Engineer: The target is an archaeal acylphosphatase: MIRAHVIFEGKVQGVYFRAFVKKISDEMGINGWVKNLSDGNVEAVFEGEKDIVEKVIERCSTEHPRAIVRNTKISWEEPEHIIGFEIKY

The starting antibody Fv, numbered sequentially along each chain, is: VH: QVQLPESGPRLVKPSETLSLTCSVSGEPVTNKDALWTWIRQHPGKGLEWIGNILGVTFTIYSPSLKTRLTISIDTSKNQFYLRLNSATAADTAVYYCARARVGETPNGGFFFAIEVWGQGTTVTVSS VL: DIVMTQSPLSLPVTPGEPASISCRSSQSLLDSSGESLLDWYLQKPGQSPQLLIYLASNRASGVPDRFSGSGSGTYFTLKISRVEAEDVGVYYCMQTRYDQPTFGQGTKVEIK

In silico complex, binder last:
Amino acid sequence: MIRAHVIFEGKVQGVYFRAFVKKISDEMGINGWVKNLSDGNVEAVFEGEKDIVEKVIERCSTEHPRAIVRNTKISWEEPEHIIGFEIKY
Amino acid sequence: QVQLPESGPRLVKPSETLSLTCSVSGEPVTNKDALWTWIRQHPGKGLEWIGNILGVTFTIYSPSLKTRLTISIDTSKNQFYLRLNSATAADTAVYYCARARVGETPNGGFFFAIEVWGQGTTVTVSS
Amino acid sequence: DIVMTQSPLSLPVTPGEPASISCRSSQSLLDSSGESLLDWYLQKPGQSPQLLIYLASNRASGVPDRFSGSGSGTYFTLKISRVEAEDVGVYYCMQTRYDQPTFGQGTKVEIK
């Protein structure tokens, strides 16, 4: 059980990117949340098994049909044991 | 020039599935700059967004319909589809398929504009 | 849900005169780039809707320059500088800033 705090940087708002992050996280059983930042980037937290969390981050960074993720900043943190995956507003 | 004729049964019985096809001509349904969209208009009322699909598999549904709703694409036929299960009289409407352009804003985001609309097809849900 | 409120709901016009329609959103439609994610559509009698204005103020291709959009944030205006008979129909604003796009209730423009 690990926690990743992630900033997705690029053209990531206005094209359902948060909904995509939630879709991938739910499919892979990863808990956390995702929200838009006022600077145009997207912030997320992922909790789960390390290999699965790393795969979720990779898929979110590369598989959205239209978003352009230019950079992904990852910080590892102590788990808070979040239940479910939530889009924050 | 993109054209989007809708087709499907015009009369659907209550509890049955409302199924519509949008045949896309003039561009591939796989176009990443397109958001393939369903919109409906109840008799004498305004427009209601139902849902869309981006790419081939990424669907976004209206929250009020999502438990009954499926939108899908067939790339070999260049078509996309609407299925609305458990139809009721409240689903009686004109249904439009549409193509929204996925455009880029100057400083780091996206926007949509619905540039092409189908002709619309009236579906009546009645006994 | 984001509520879009149009005013007036019915607008009788005299050809050659200006017309103005307003649209208010329950929340700001500004994105991080400073663009307002609001579109205007016209549905002429018996026809499918057509795009008039995107990003609050940009005319879509083929739209006459007598149509103009303005506003930002929560309040928007569509203006027709000189109404023509072909401009009759129902005008809708639509927001795309949030996940569920929502339309205004429509403004019916008709000749007096």

Analyst: All structures and binding changes here are a computational model's predictions, not measurements.

Engineer: Would dropping VH F58M/VL P101I from the panel mean missing a better binder?

Analyst: No, drop it; predicted binding falls sharply. In CDR-H2, VH F58 lies against target Y16, A19, F20, K23, H64 and P65, while methionine keeps only F20, H64 and P65. VL P101 only grazes the target, so the lost ring is the likelier cause. Backbone hydrogen bonds to target Q13 and Y16 also disappear elsewhere.

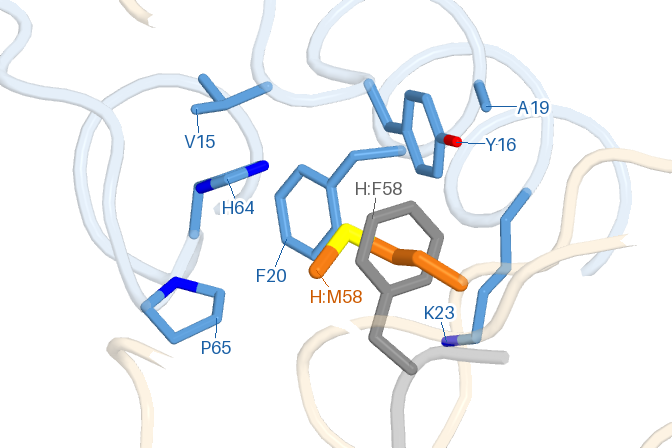
VH F58M, old side chain gray and new orange, with target residues including Y16, F20 and K23 in blue. In every panel, a dashed line is a polar contact in that particular model; some don't hold up in repeat predictions, and the text doesn't count them.

Engineer: Is VH G109Q/VL Y98R tolerated without loss of affinity?

Analyst: Yes, and predicted affinity even improves. In CDR-H3, VH Q109 hydrogen-bonds to the backbone of target Q13, which glycine hardly reached. In CDR-L3, VL R98 rests on target Y89, where tyrosine had no steady contact, although VL D99 loses its hydrogen bond to that residue. Either edit could be responsible, and both carry forward.

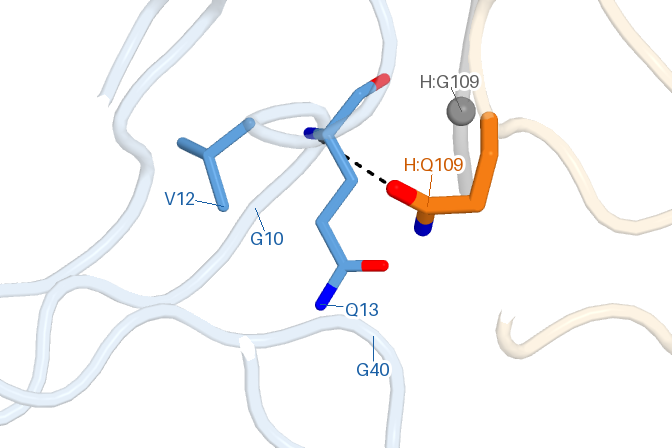
VH G109Q with target G10, V12, Q13 and G40.

Engineer: Does VH E104Q/F110Y undermine what the best design so far does well?

Analyst: Yes, modelled binding weakens. VH E104 in CDR-H3 forms salt bridges with target K11 and R66, which neutral glutamine cannot. VH Y110 adds hydrogen bonds to target R66 but loses packing against Q13 and A67. The missing charge is a plausible cause, though not isolated.

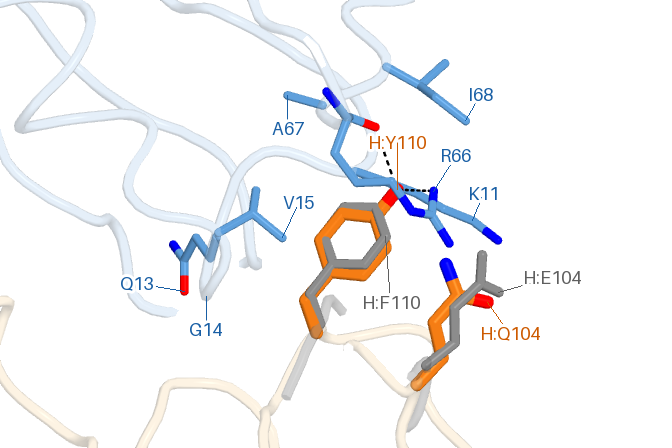
VH E104Q/F110Y with target K11, Q13, V15 and R66.

Engineer: Sort VH K32R/I60V into one of three bins: stronger binder, weaker binder, or no change.

Analyst: No change predicted, so neither edit is kept. In CDR-H1, VH R32 hydrogen-bonds to the backbone of target P65, which lysine only brushed. In CDR-H2, the smaller VH V60 still reaches target Y16.

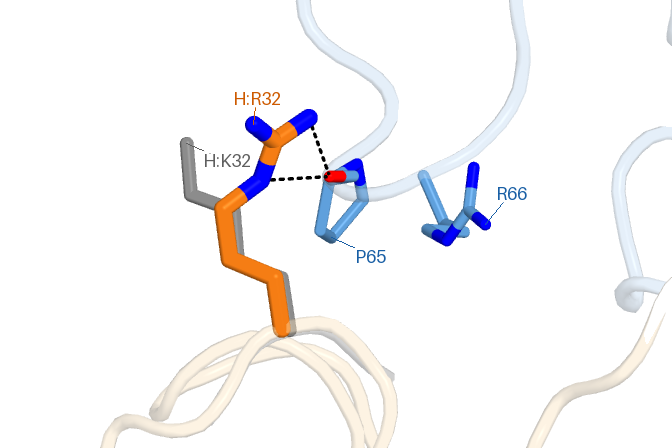
VH K32R with target P65 and R66.

Engineer: Would I miss a better binder by dropping VH F110T/F112W?

Analyst: No, expected binding declines. VH F110 spreads across target K11, Q13, G14, V15, R66 and A67. Threonine hydrogen-bonds to target Q13 but packs only against V15. VH W112 meets target Y16 as phenylalanine did, so I suspect the lost coverage at VH 110.

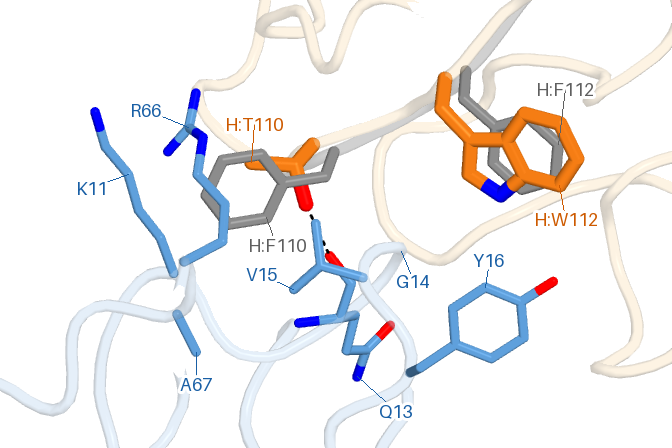
VH F110T/F112W with target Q13, V15, Y16 and R66.

Engineer: Is VH K32Q tolerated without loss of affinity?

Analyst: No, predicted affinity drops. Both side chains only skim target P65 and R66, so the contacts don't explain it.

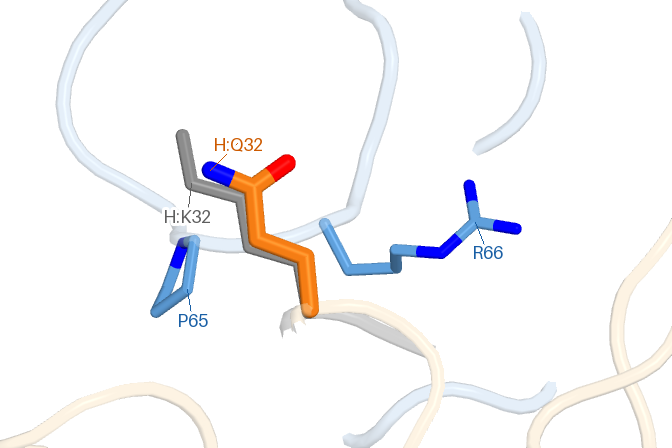
VH K32Q with target P65 and R66.

Engineer: Does VH D33N/VL R98Q undermine the best design so far?

Analyst: No, it keeps pace in the predictions, but isn't adopted. In CDR-H1, VH N33 replaces a salt bridge to target R66 with a hydrogen bond, which may be enough. VL Q98 largely lets go of target Y89, suggesting that contact is dispensable here.

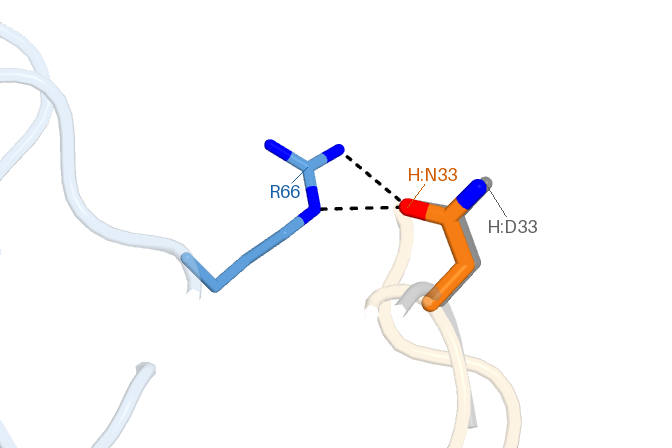
VH D33N with target R66.

Engineer: Which bin takes VH G55I/G108W: stronger, weaker, or no change?

Analyst: Far weaker, as modelled. The glycines, in CDR-H2 and CDR-H3, lightly touch target P65 and K11 respectively. Bulky replacements might crowd the interface or distort the loops, but the variant cannot be placed reliably on the target, so that is conjecture.

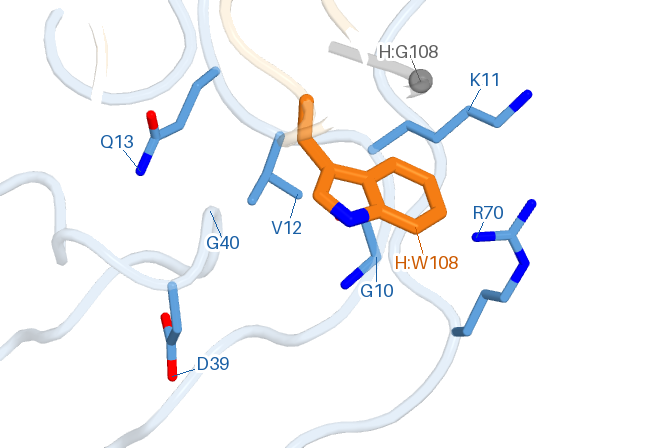
VH G108W laid onto the earlier design's pose, with target residues including K11, Q13 and D39.

Engineer: If I leave out VH V102I, do I miss a better binder?

Analyst: Yes, keep it; it is predicted to bind better. This CDR-H3 valine only grazes target V15 and R66, whereas isoleucine settles against R66. Its extra carbon probably fills a small gap. This lone edit earns the credit and joins the best design so far.

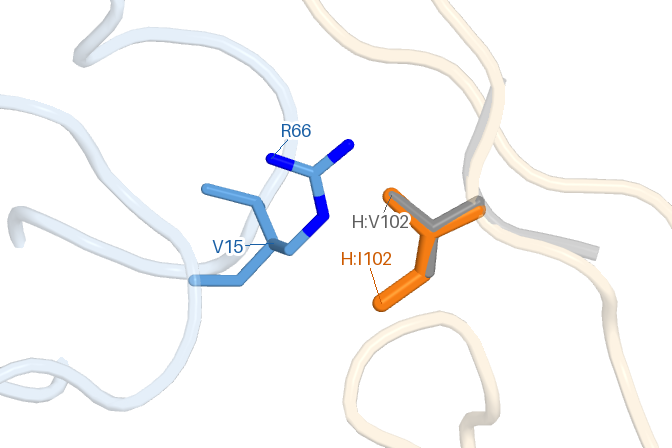
VH V102I with target V15 and R66.

Engineer: Can the design take VH L54E/F112Y without losing affinity?

Analyst: No, the computed loss is large. VH L54 in CDR-H2 sits against target P65, and VH F112 against target Y16. The variant has no trustworthy pose, so its contacts are unknown. Burying a charge against proline could be costly, but the added hydroxyl may matter too.

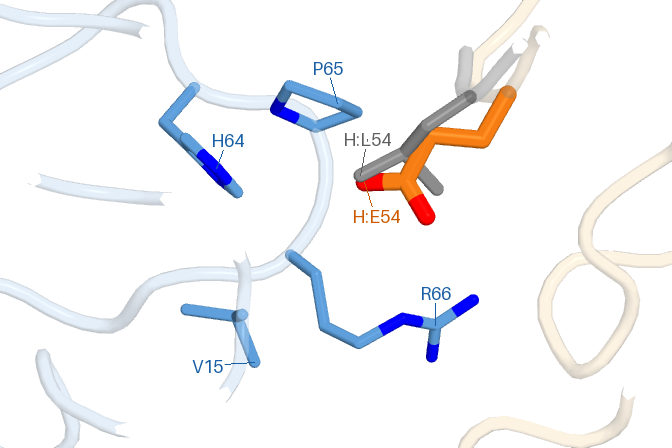
VH L54E with target V15, H64, P65 and R66.

Engineer: Does VH F110L/VL S32Y undermine what we have?

Analyst: No, predicted binding holds level, and the variant is set aside. VH L110 retains only target K11 and V15, losing the backbone hydrogen bond with Q13. In CDR-L1, VL Y32 trades serine's hydrogen bond to target Q13 for broader packing across Q13, S38, D39 and G40. Gain and loss may cancel.

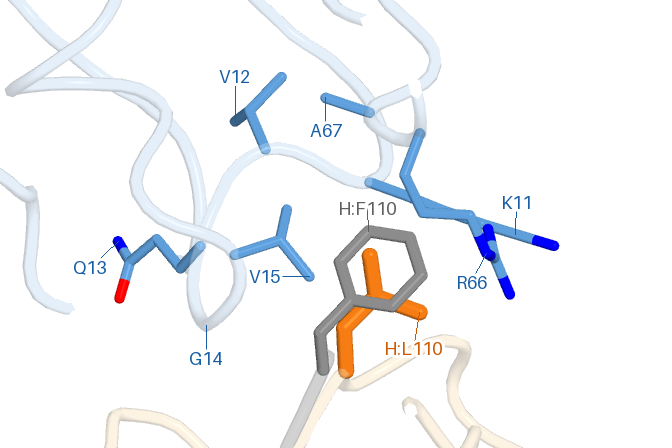
VH F110L with target K11, Q13, V15 and R66.

Engineer: Sort VH K32R on its own: stronger, weaker, or no change.

Analyst: No change in modelled binding, so lysine stays. Arginine again hydrogen-bonds to the backbone of target P65 and now leans on R66, where repulsion between like charges may offset the benefit. Since glutamine fared worse, a positive charge at VH 32 may still help overall.

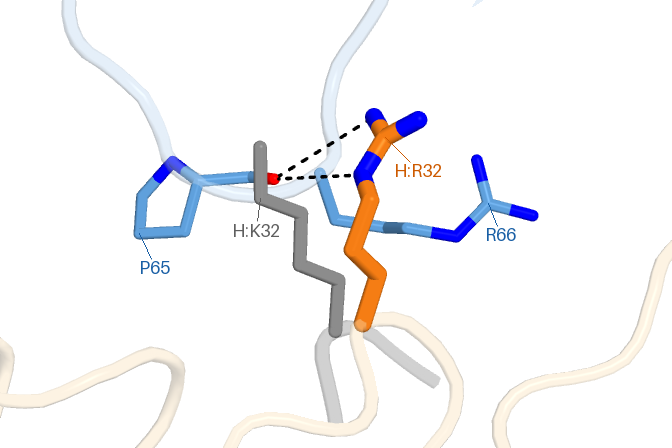
VH K32R beside target P65 and R66.

Engineer: Would dropping VH F58V/VL R97K cost me a better binder?

Analyst: No, drop it; predicted binding is much weaker. VH V58 touches target F20 and P65 but gives up Y16, A19 and K23, and VH F112 also leaves target Y16. The VL edit, in CDR-L3, removes a close approach to the like-charged target R18, but any relief appears insufficient.

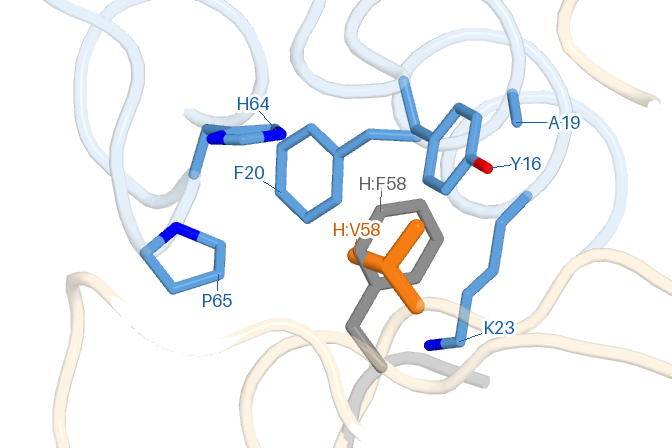
VH F58V with target Y16, A19, F20 and K23.

Engineer: Is VH F58V tolerated when paired with VL P101L?

Analyst: No, expected affinity again falls steeply. Valine reaches target Y16 this time but still misses A19 and K23. VL L101, like proline, only brushes target Y16. No variant isolates VH F58, but every one replacing it fares badly, suggesting its ring is needed to span the target helix.

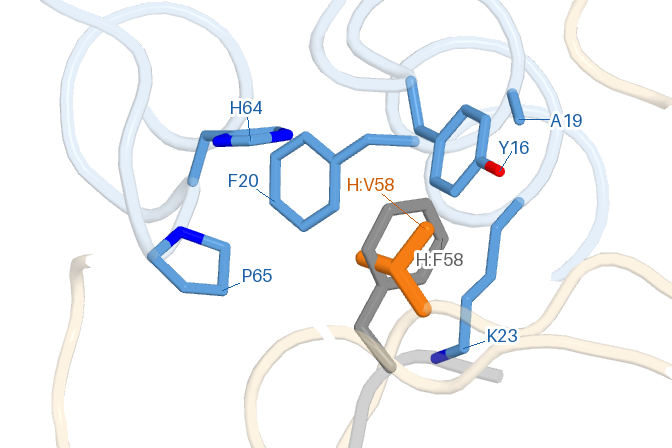
VH F58V with target A19, F20, K23 and P65.

Engineer: Does VH E115D/VL D99E undermine the best design so far?

Analyst: No, it builds on it, with better predicted binding, and both edits carry forward. In CDR-L3, VL E99 keeps aspartate's packing and backbone hydrogen bond with target Y16. It adds packing against target I87 and Y89, and restores the starting design's R18 salt bridge and Y89 hydrogen bond. The bond from VH Q109 to target Q13, which had lapsed, also returns. VH 115 makes no steady contact either way, so glutamate's longer reach at VL 99 is the likelier explanation.

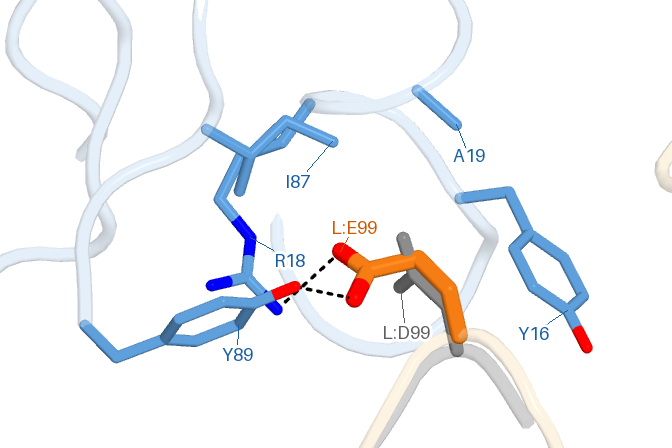
VL D99E with target Y16, R18, I87 and Y89.

Engineer: Where does VH F111L/VL R98Y belong: stronger, weaker, or no change?

Analyst: Much weaker, by prediction. VH L111 loses only a glancing contact with target G14, and VL Y98 still rests on target Y89. Elsewhere, however, VH I102 loses its packing and VH E104 its salt bridge with target R66, and VH Q109 loses its bond to target Q13. VH F111 may brace CDR-H3, though the VL reversal could contribute.

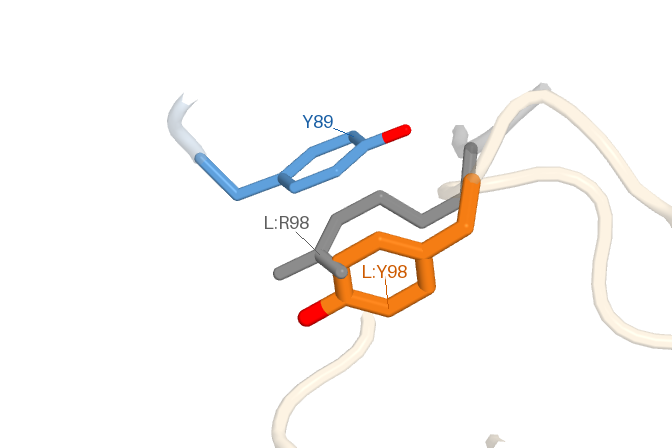
VL R98Y with target Y89.

Engineer: Would I miss a better binder by dropping VH Q109F/F112Q?

Analyst: No, computed binding declines greatly. The VH F109 side chain cannot hydrogen-bond to target Q13, and VH Q112 loses the ring contact with target Y16. VL E99 also slips off target I87. Exchanging polar and aromatic character seems to suit neither site, though the effects aren't separated.

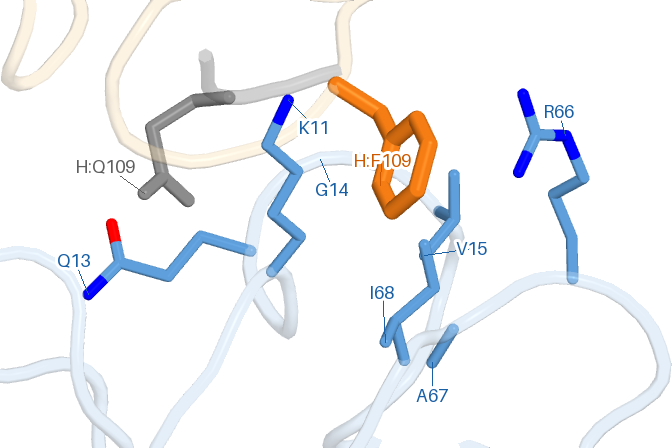
VH Q109F with target K11, Q13, G14 and R66.

Engineer: Which design is best overall?

Analyst: The one carrying VH V102I/G109Q/E115D and VL Y98R/D99E. It is predicted to bind far better than the start, with a confidently modelled interface: VH: QVQLPESGPRLVKPSETLSLTCSVSGEPVTNKDALWTWIRQHPGKGLEWIGNILGVTFTIYSPSLKTRLTISIDTSKNQFYLRLNSATAADTAVYYCARARIGETPNGQFFFAIDVWGQGTTVTVSS VL: DIVMTQSPLSLPVTPGEPASISCRSSQSLLDSSGESLLDWYLQKPGQSPQLLIYLASNRASGVPDRFSGSGSGTYFTLKISRVEAEDVGVYYCMQTRREQPTFGQGTKVEIK

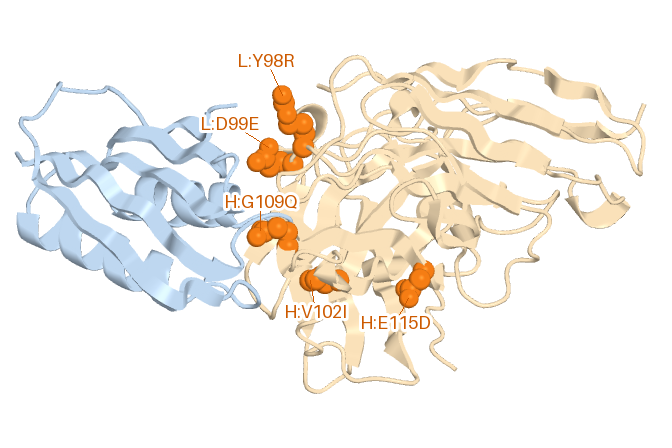
The final complex, target pale blue and binder pale orange, with side chains that differ from the start as orange spheres.

Engineer: What does this target want from a binder?

Analyst: The predictions favor an aromatic ring at VH 58 across the target helix at A19, F20 and K23. They favor hydrophobic side chains around target Y16, from VH L35, F58, I60 and F112, and against target P65, from VH L54. Target K11 and R66 suit an acid at VH 104, with VH I102 and F110 packing alongside, while VH 33 appears to accept aspartate or asparagine. The backbone of target Q13 suits hydrogen bonds from VH Q109 and the VH F110 backbone. Glutamate at VL 99 links target Y16, R18, I87 and Y89.

They disfavor giving up the ring at VH 58, putting glutamine at VH 32, 104 or 112, and shrinking VH 110 to threonine. They also caution against charge at VH 54, bulk at VH G55 and G108, and replacing VH F111, although those glycines and that phenylalanine hardly touch the target. Most of these preferences are inferred from paired edits, since only VH 32 and 102 are changed alone.